The target was a three-helix bundle dimerization domain-containing protein from Microbacterium, possibly one domain of it: MSATNPHDEYEALLYATERLLRRFPDVAEEAILQLIAGEVATFDHAKFRDYVPVLVEGRVRRQLQRTARGTAADTLLAS

The starting binder was this nanobody, numbered sequentially rather than by an antibody scheme: QVQLQESGGGLVQAGGSLRLSCAASGHIFGIFTMGWFRQAPGKEREFVGAIKLALGRTSYADSVKDRFTISRDNAKNTVYLEMNNLKPEDTAVYYCAASTLVGTPLVSVSDYAYWGQGTQVTVSS

The site was helical. The nanobody's CDR1 loop lay against target Tyr10, Leu13, Leu14 and their neighbours, CDR2 reached target Thr17, Leu21, Arg22 and Glu29, and CDR3 met target Leu33 and Gln34. Framework residues also touched target His7, Tyr10 and Leu14. Nothing was measured: all structures and binding effects here are computational predictions.

## Mutant 1

Isoleucine in place of both Gly30 and Phe32, with glycine in place of Leu55, was expected to give a weaker binder than the start. No reliable pose emerged. Binder Phe32 had rested among target Leu13, Leu14, Thr17, Leu33 and Ile36, and binder Leu55 against target Glu18, Leu21 and Arg22, so shrinking both may have sacrificed buried surface.

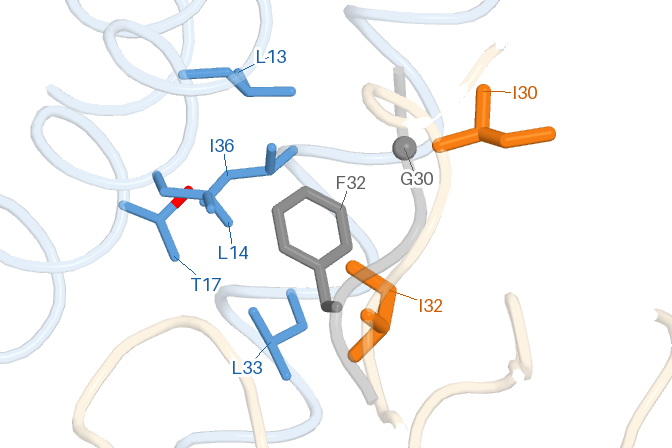
Isoleucines at binder positions 30 and 32, overlaid on the earlier pose near target Leu13, Leu14 and Leu33, with old side chains gray, new ones orange and target residues blue. These views use one predicted model apiece and draw its polar contacts as dashes; a bond that most other predictions lack is treated as absent in the text.

## Mutant 2

With tryptophan in place of Phe32, valine in place of Lys52 and methionine in place of Thr104, the nanobody was expected to be a weaker binder. Its placement was uncertain. Tryptophan may have been too bulky for the hydrophobic patch, while valine removed a positive charge near target Glu29. The start remained the running best.

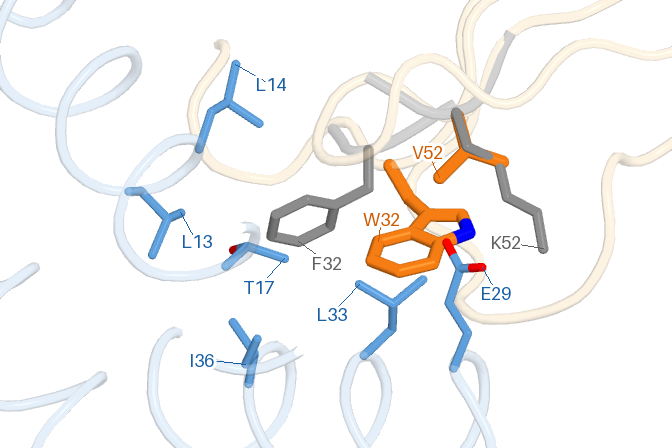
Binder Trp32 and Val52, overlaid on the earlier pose near target Leu14, Glu29 and Leu33.

## Mutant 3

Alanine in place of Ile31 and proline in place of Ala54 also yielded an expected weaker binder, with no dependable pose. Binder Ile31 had hydrogen-bonded through its backbone to target Tyr10, and binder Ala54 had touched target Thr17. Proline restricts the backbone and might have distorted CDR2.

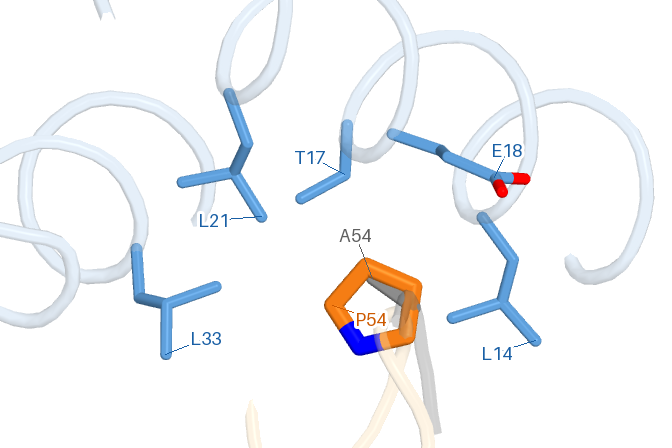
Proline at binder position 54, near target Thr17, Glu18 and Leu21.

## Mutant 4

Leucine in place of Ile28 and threonine in place of Gly103 produced what was expected to be a much stronger binder, the new running best. Binder Leu28 lay against target Tyr10, as isoleucine had. Binder Thr103 kept glycine's glancing contact with target Glu30 and also brushed target Gln34. These modest changes did not explain so large a gain.

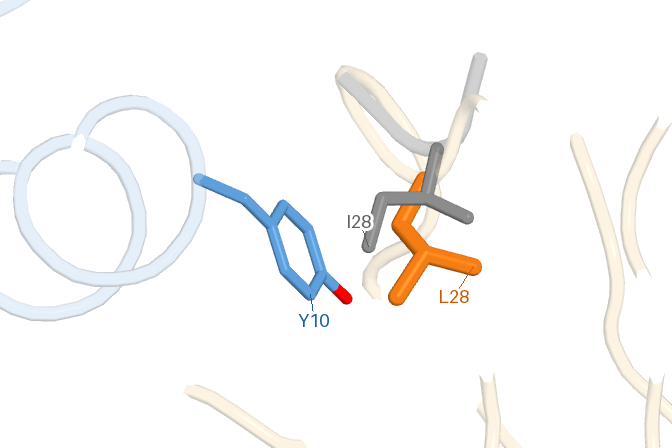
Leucine at binder position 28, beside target Tyr10.

## Mutant 5

This mutant had isoleucine in place of Phe32 and arginine in place of Lys52, and was expected to be a much weaker binder than mutant 4. Binder Arg52 formed a salt bridge with target Glu29, but binder Ile32 retained only target Leu33 from the ring's broad patch. Binder Phe29 also lost target Glu9 and Val52, and binder Ala75 its backbone hydrogen bond to target His7. The lost contacts probably outweighed the new bridge.

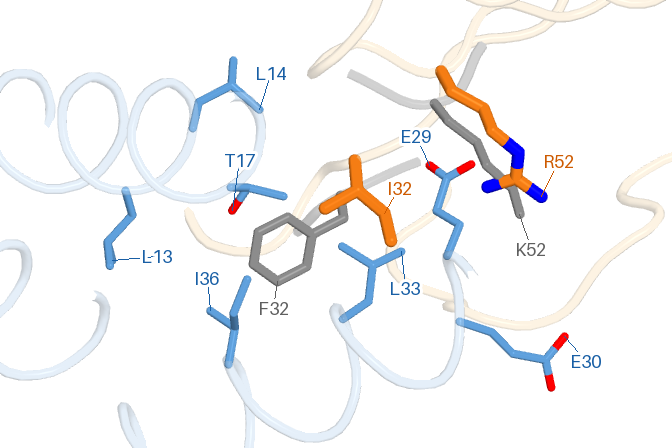
Binder Ile32 and Arg52, with target Leu13, Leu14, Glu29 and Leu33.

## Mutant 6

Valine in place of Leu28, tryptophan in place of Leu55 and leucine in place of Val102 were expected to make a far weaker binder. The complex could not be modelled with confidence. The old side chains had met target Tyr10, Leu21 and Arg22, and Leu33 and Gln34, respectively. All the replacements were hydrophobic, suggesting that shape mattered too.

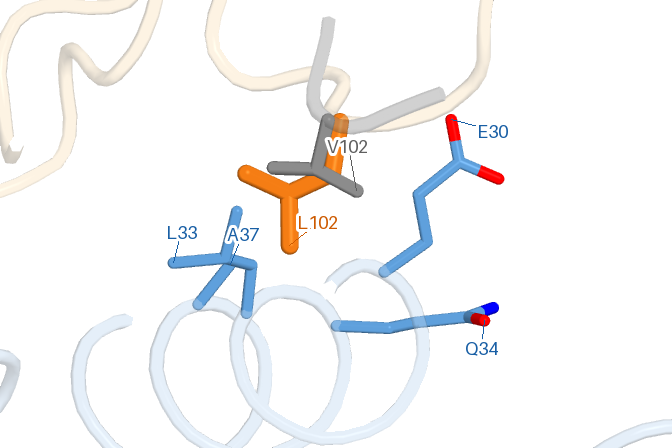
Leucine at binder position 102, near target Leu33 and Gln34.

## Mutant 7

Arginine in place of both Lys52 and Thr104, plus proline in place of Leu106, gave an expected stronger binder and the next running best. Where lysine had only grazed target Glu29, binder Arg52 formed salt bridges with target Glu29 and Glu30. Arginine's broad, positively charged tip suits such neighbouring carboxylates. Binder Arg104 gave up threonine's hydrogen bond to target Glu30, but binder Pro105 settled against that glutamate. Position 106 made no lasting contact before or after. The bridges plausibly helped, though no swap was tested alone.

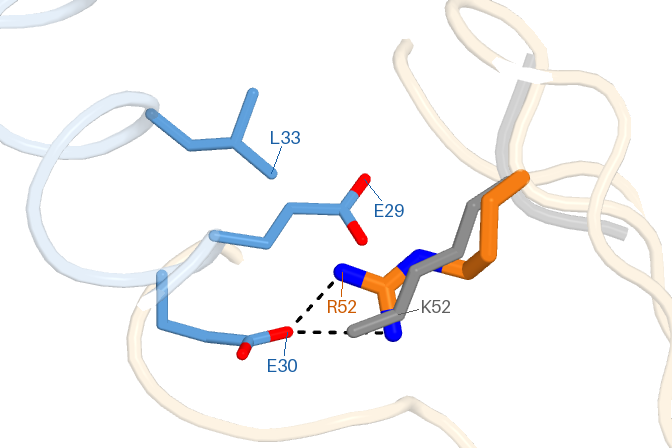
Arginine at binder position 52, with target Glu29 and Glu30.

## Mutant 8

With isoleucine in place of Leu28 and valine in place of Ala54, a much weaker binder than mutant 7 was expected. Binder Ile28 still touched target Tyr10, and binder Val54 added target Leu21 to alanine's contacts with target Thr17 and Glu18. However, binder Phe32 lost target Leu13 and Thr17, and binder Leu53 lost target Leu14. Valine may have wedged its neighbours away, although undoing the earlier swap at 28 could also have mattered.

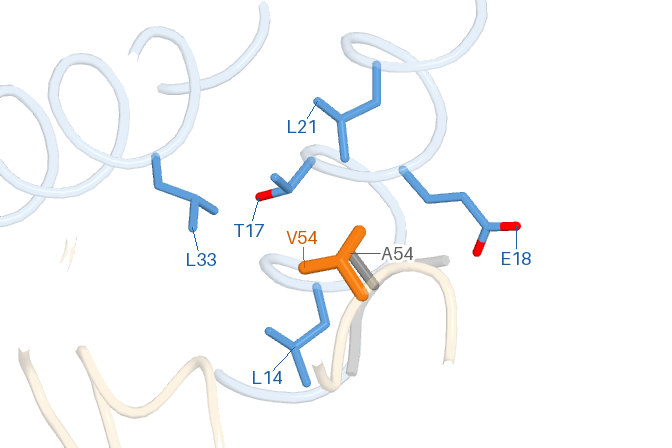
Valine at binder position 54, near target Thr17, Glu18 and Leu21.

## Mutant 9

Tyrosine in place of Arg52 and glutamine in place of Leu55 were expected to leave a far weaker binder. No trustworthy pose was found. Uncharged tyrosine could not reproduce the salt bridges to target Glu29 and Glu30, and polar glutamine probably suited target Leu21 less well than leucine had.

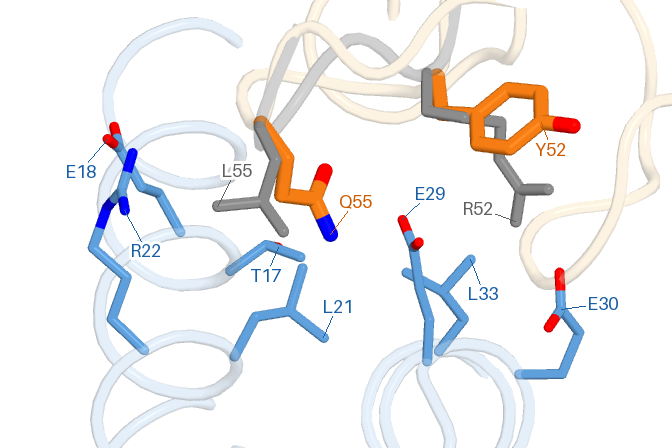
Binder Tyr52 and Gln55, overlaid on the earlier pose near target Leu21, Glu29 and Glu30.

## Mutant 10

Carrying isoleucine in place of Phe29 and valine in place of Ile31, this mutant was expected to be a stronger binder and became the running best. Binder Ile29 kept target Glu9, Tyr10 and Leu13 but no longer reached target Val40 or Val52. Binder Val31 preserved the backbone hydrogen bond to target Tyr10, while binder Phe32 lost target Leu13. Contact was lost rather than gained, leaving the improvement unexplained.

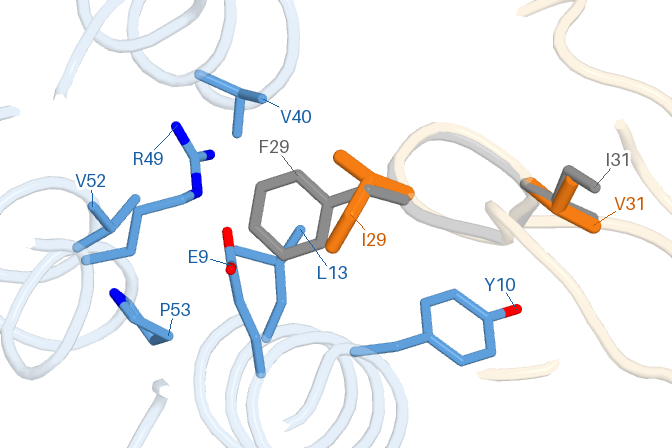
Binder Ile29 and Val31, with target Glu9, Tyr10 and Leu13.

## Mutant 11

Isoleucine in place of Phe32 and phenylalanine in place of Leu53 gave an expected weaker binder than mutant 10. Binder Ile32 again held only target Leu33, losing target Leu14 and Thr17. Binder Phe53 kept target Leu14 and added target Tyr10, but framework Asn74, Ala75 and Asn77 lost target Leu14, His7 and Tyr10, respectively. The new ring may have displaced them.

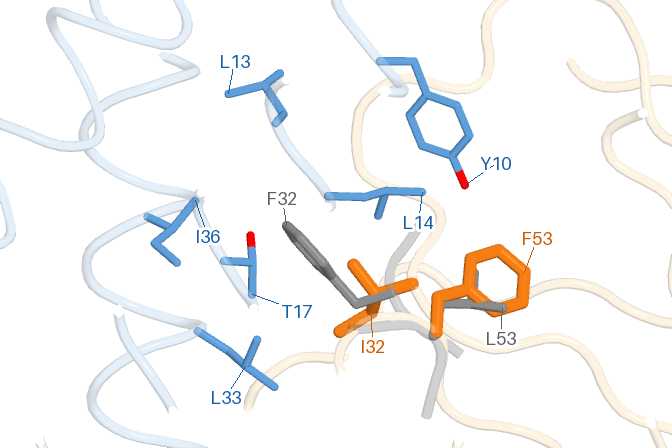
Binder Ile32 and Phe53, with target Tyr10, Leu14 and Leu33.

## Mutant 12

The swaps were glycine in place of Val31, serine in place of Leu55 and lysine in place of Arg57, and a much weaker binder was expected. The pose was unresolved. Glycine may have loosened the backbone that bonded to target Tyr10, and serine offered little to cover target Leu21. Binder Arg57 had by then only skimmed target Glu29.

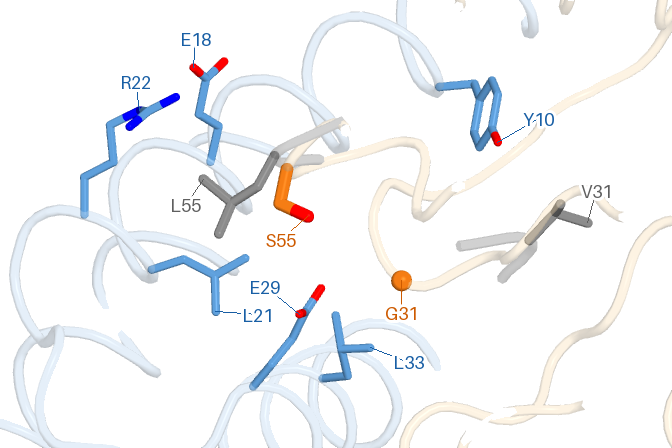
Binder Gly31 and Ser55, overlaid on the earlier pose near target Tyr10, Leu21 and Arg22.

## Mutant 13

Glutamine in place of Leu55, paired with asparagine in place of Arg104, was expected to make a far weaker binder. Leucine had nestled against target Leu21 and Arg22, whereas binder Gln55 merely brushed target Leu21 and Glu29. Binder Asn104 lost arginine's slight contact with target Glu30. Binder Arg52's bridge to that glutamate disappeared too, as did binder Phe32's contact with target Thr17 and binder Thr103's with target Gln34, suggesting loosening across all three loops.

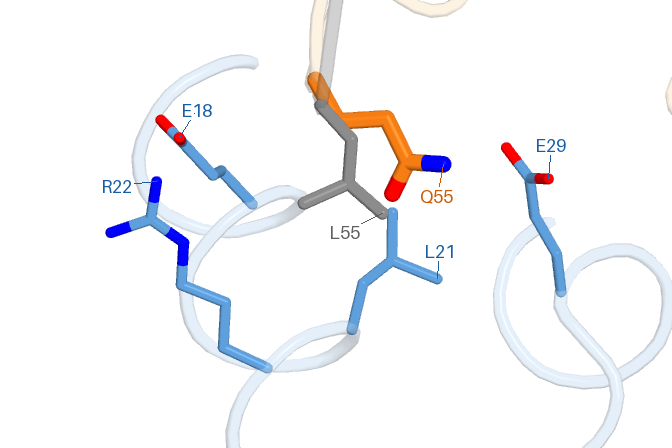
Glutamine at binder position 55, near target Leu21, Arg22 and Glu29.

## Mutant 14

With isoleucine in place of Val102 and leucine in place of Arg104, the expectation was a much weaker binder. Binder Ile102 added target Glu30 to valine's contacts with target Leu33 and Gln34, while binder Leu104 grazed target Glu29 and Glu30. Yet binder Arg52 and Pro105 lost target Glu30, and binder Thr103 lost target Gln34. Extra hydrocarbon and less positive charge probably suited this acidic patch poorly.

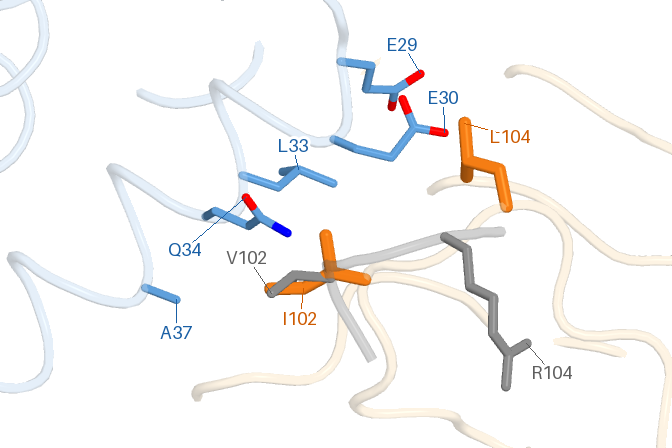
Binder Ile102 and Leu104, with target Glu29, Glu30, Leu33 and Gln34.

## Mutant 15

Asparagine in place of Arg52, tyrosine in place of Arg57 and serine in place of Val102 were expected to yield a far weaker binder. No convincing complex emerged. The swaps removed positive charges facing target Glu29 and Glu30 and put a polar group where valine had covered target Leu33, and either change could have been costly.

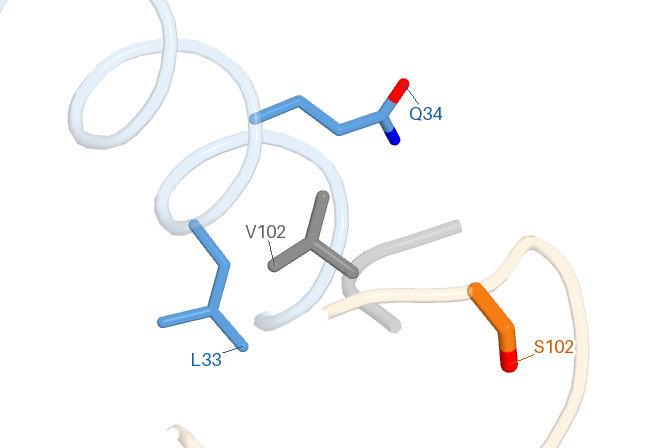
Serine at binder position 102, overlaid on the earlier pose beside target Leu33 and Gln34.

## Mutant 16

A mutant with histidine in place of Leu53 and arginine in place of Ala54 was expected to be a much weaker binder. Its orientation remained uncertain. Histidine was a more polar partner for target Leu14, and arginine may not have fitted where alanine had sat against target Thr17 and Glu18, despite the glutamate's opposite charge.

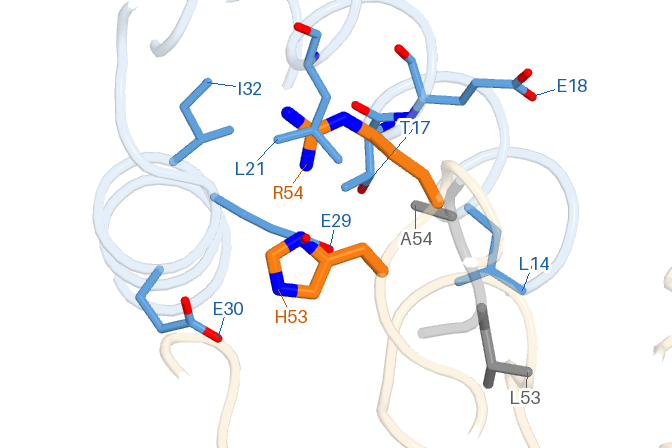
Binder His53 and Arg54, overlaid on the earlier pose near target Leu14, Thr17 and Glu18.

## Mutant 17

Tyrosine in place of Val31 and tryptophan in place of Leu55 gave an expected far weaker binder, again without a reliable pose. The large rings may have crowded the backbone bond to target Tyr10 and the spot beside target Leu21 and Arg22.

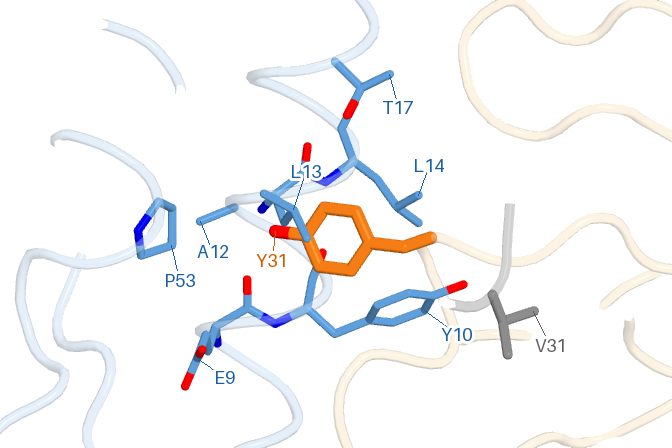
Tyrosine at binder position 31, overlaid on the earlier pose near target Tyr10, Leu13 and Leu14.

## What the predictions favored

Mutant 10 was the best overall, with a confidently modelled interface, and was expected to be a much stronger binder than the start. It carried Leu28, Ile29, Val31, Arg52, Thr103, Arg104 and Pro106.

Its sequence was: QVQLQESGGGLVQAGGSLRLSCAASGHLIGVFTMGWFRQAPGKEREFVGAIRLALGRTSYADSVKDRFTISRDNAKNTVYLEMNNLKPEDTAVYYCAASTLVTRPPVSVSDYAYWGQGTQVTVSS

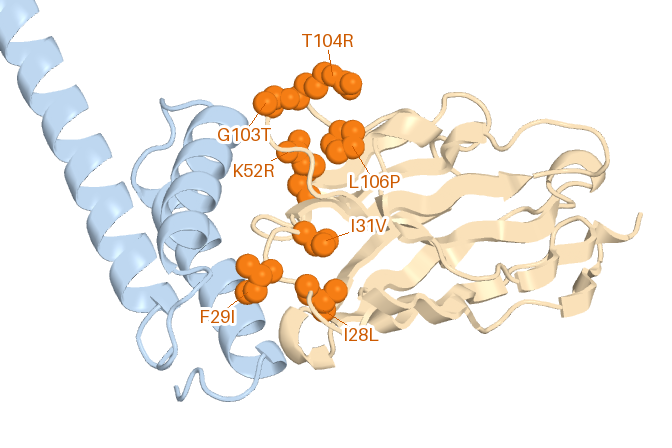
The final complex, with the target pale blue, the binder pale orange and side chains that differ from the start as orange spheres.

Because swaps always came in groups, preferences at single positions remained inferences. The predictions favored aliphatic side chains at binder positions 28 and 29 around target Tyr10, and a medium-sized branched residue at 31, whose backbone bonded to that tyrosine. They favored binder Phe32 spanning target Leu14, Thr17 and Leu33, leucines at 53 and 55 against target Leu14 and Leu21, and a small alanine between them. Near target Glu30 they favored binder Arg52 for its salt bridge, with Arg104 and Pro105 nearby, and compact Val102 and Thr103 beside target Leu33 and Gln34.

They disfavored replacing binder Phe32, enlarging 54, making 55 tiny, polar or bulky, and removing positive charge near the target's glutamates. They also weighed against gaining a local contact at the cost of established ones, including the framework's hold on target His7, Tyr10 and Leu14.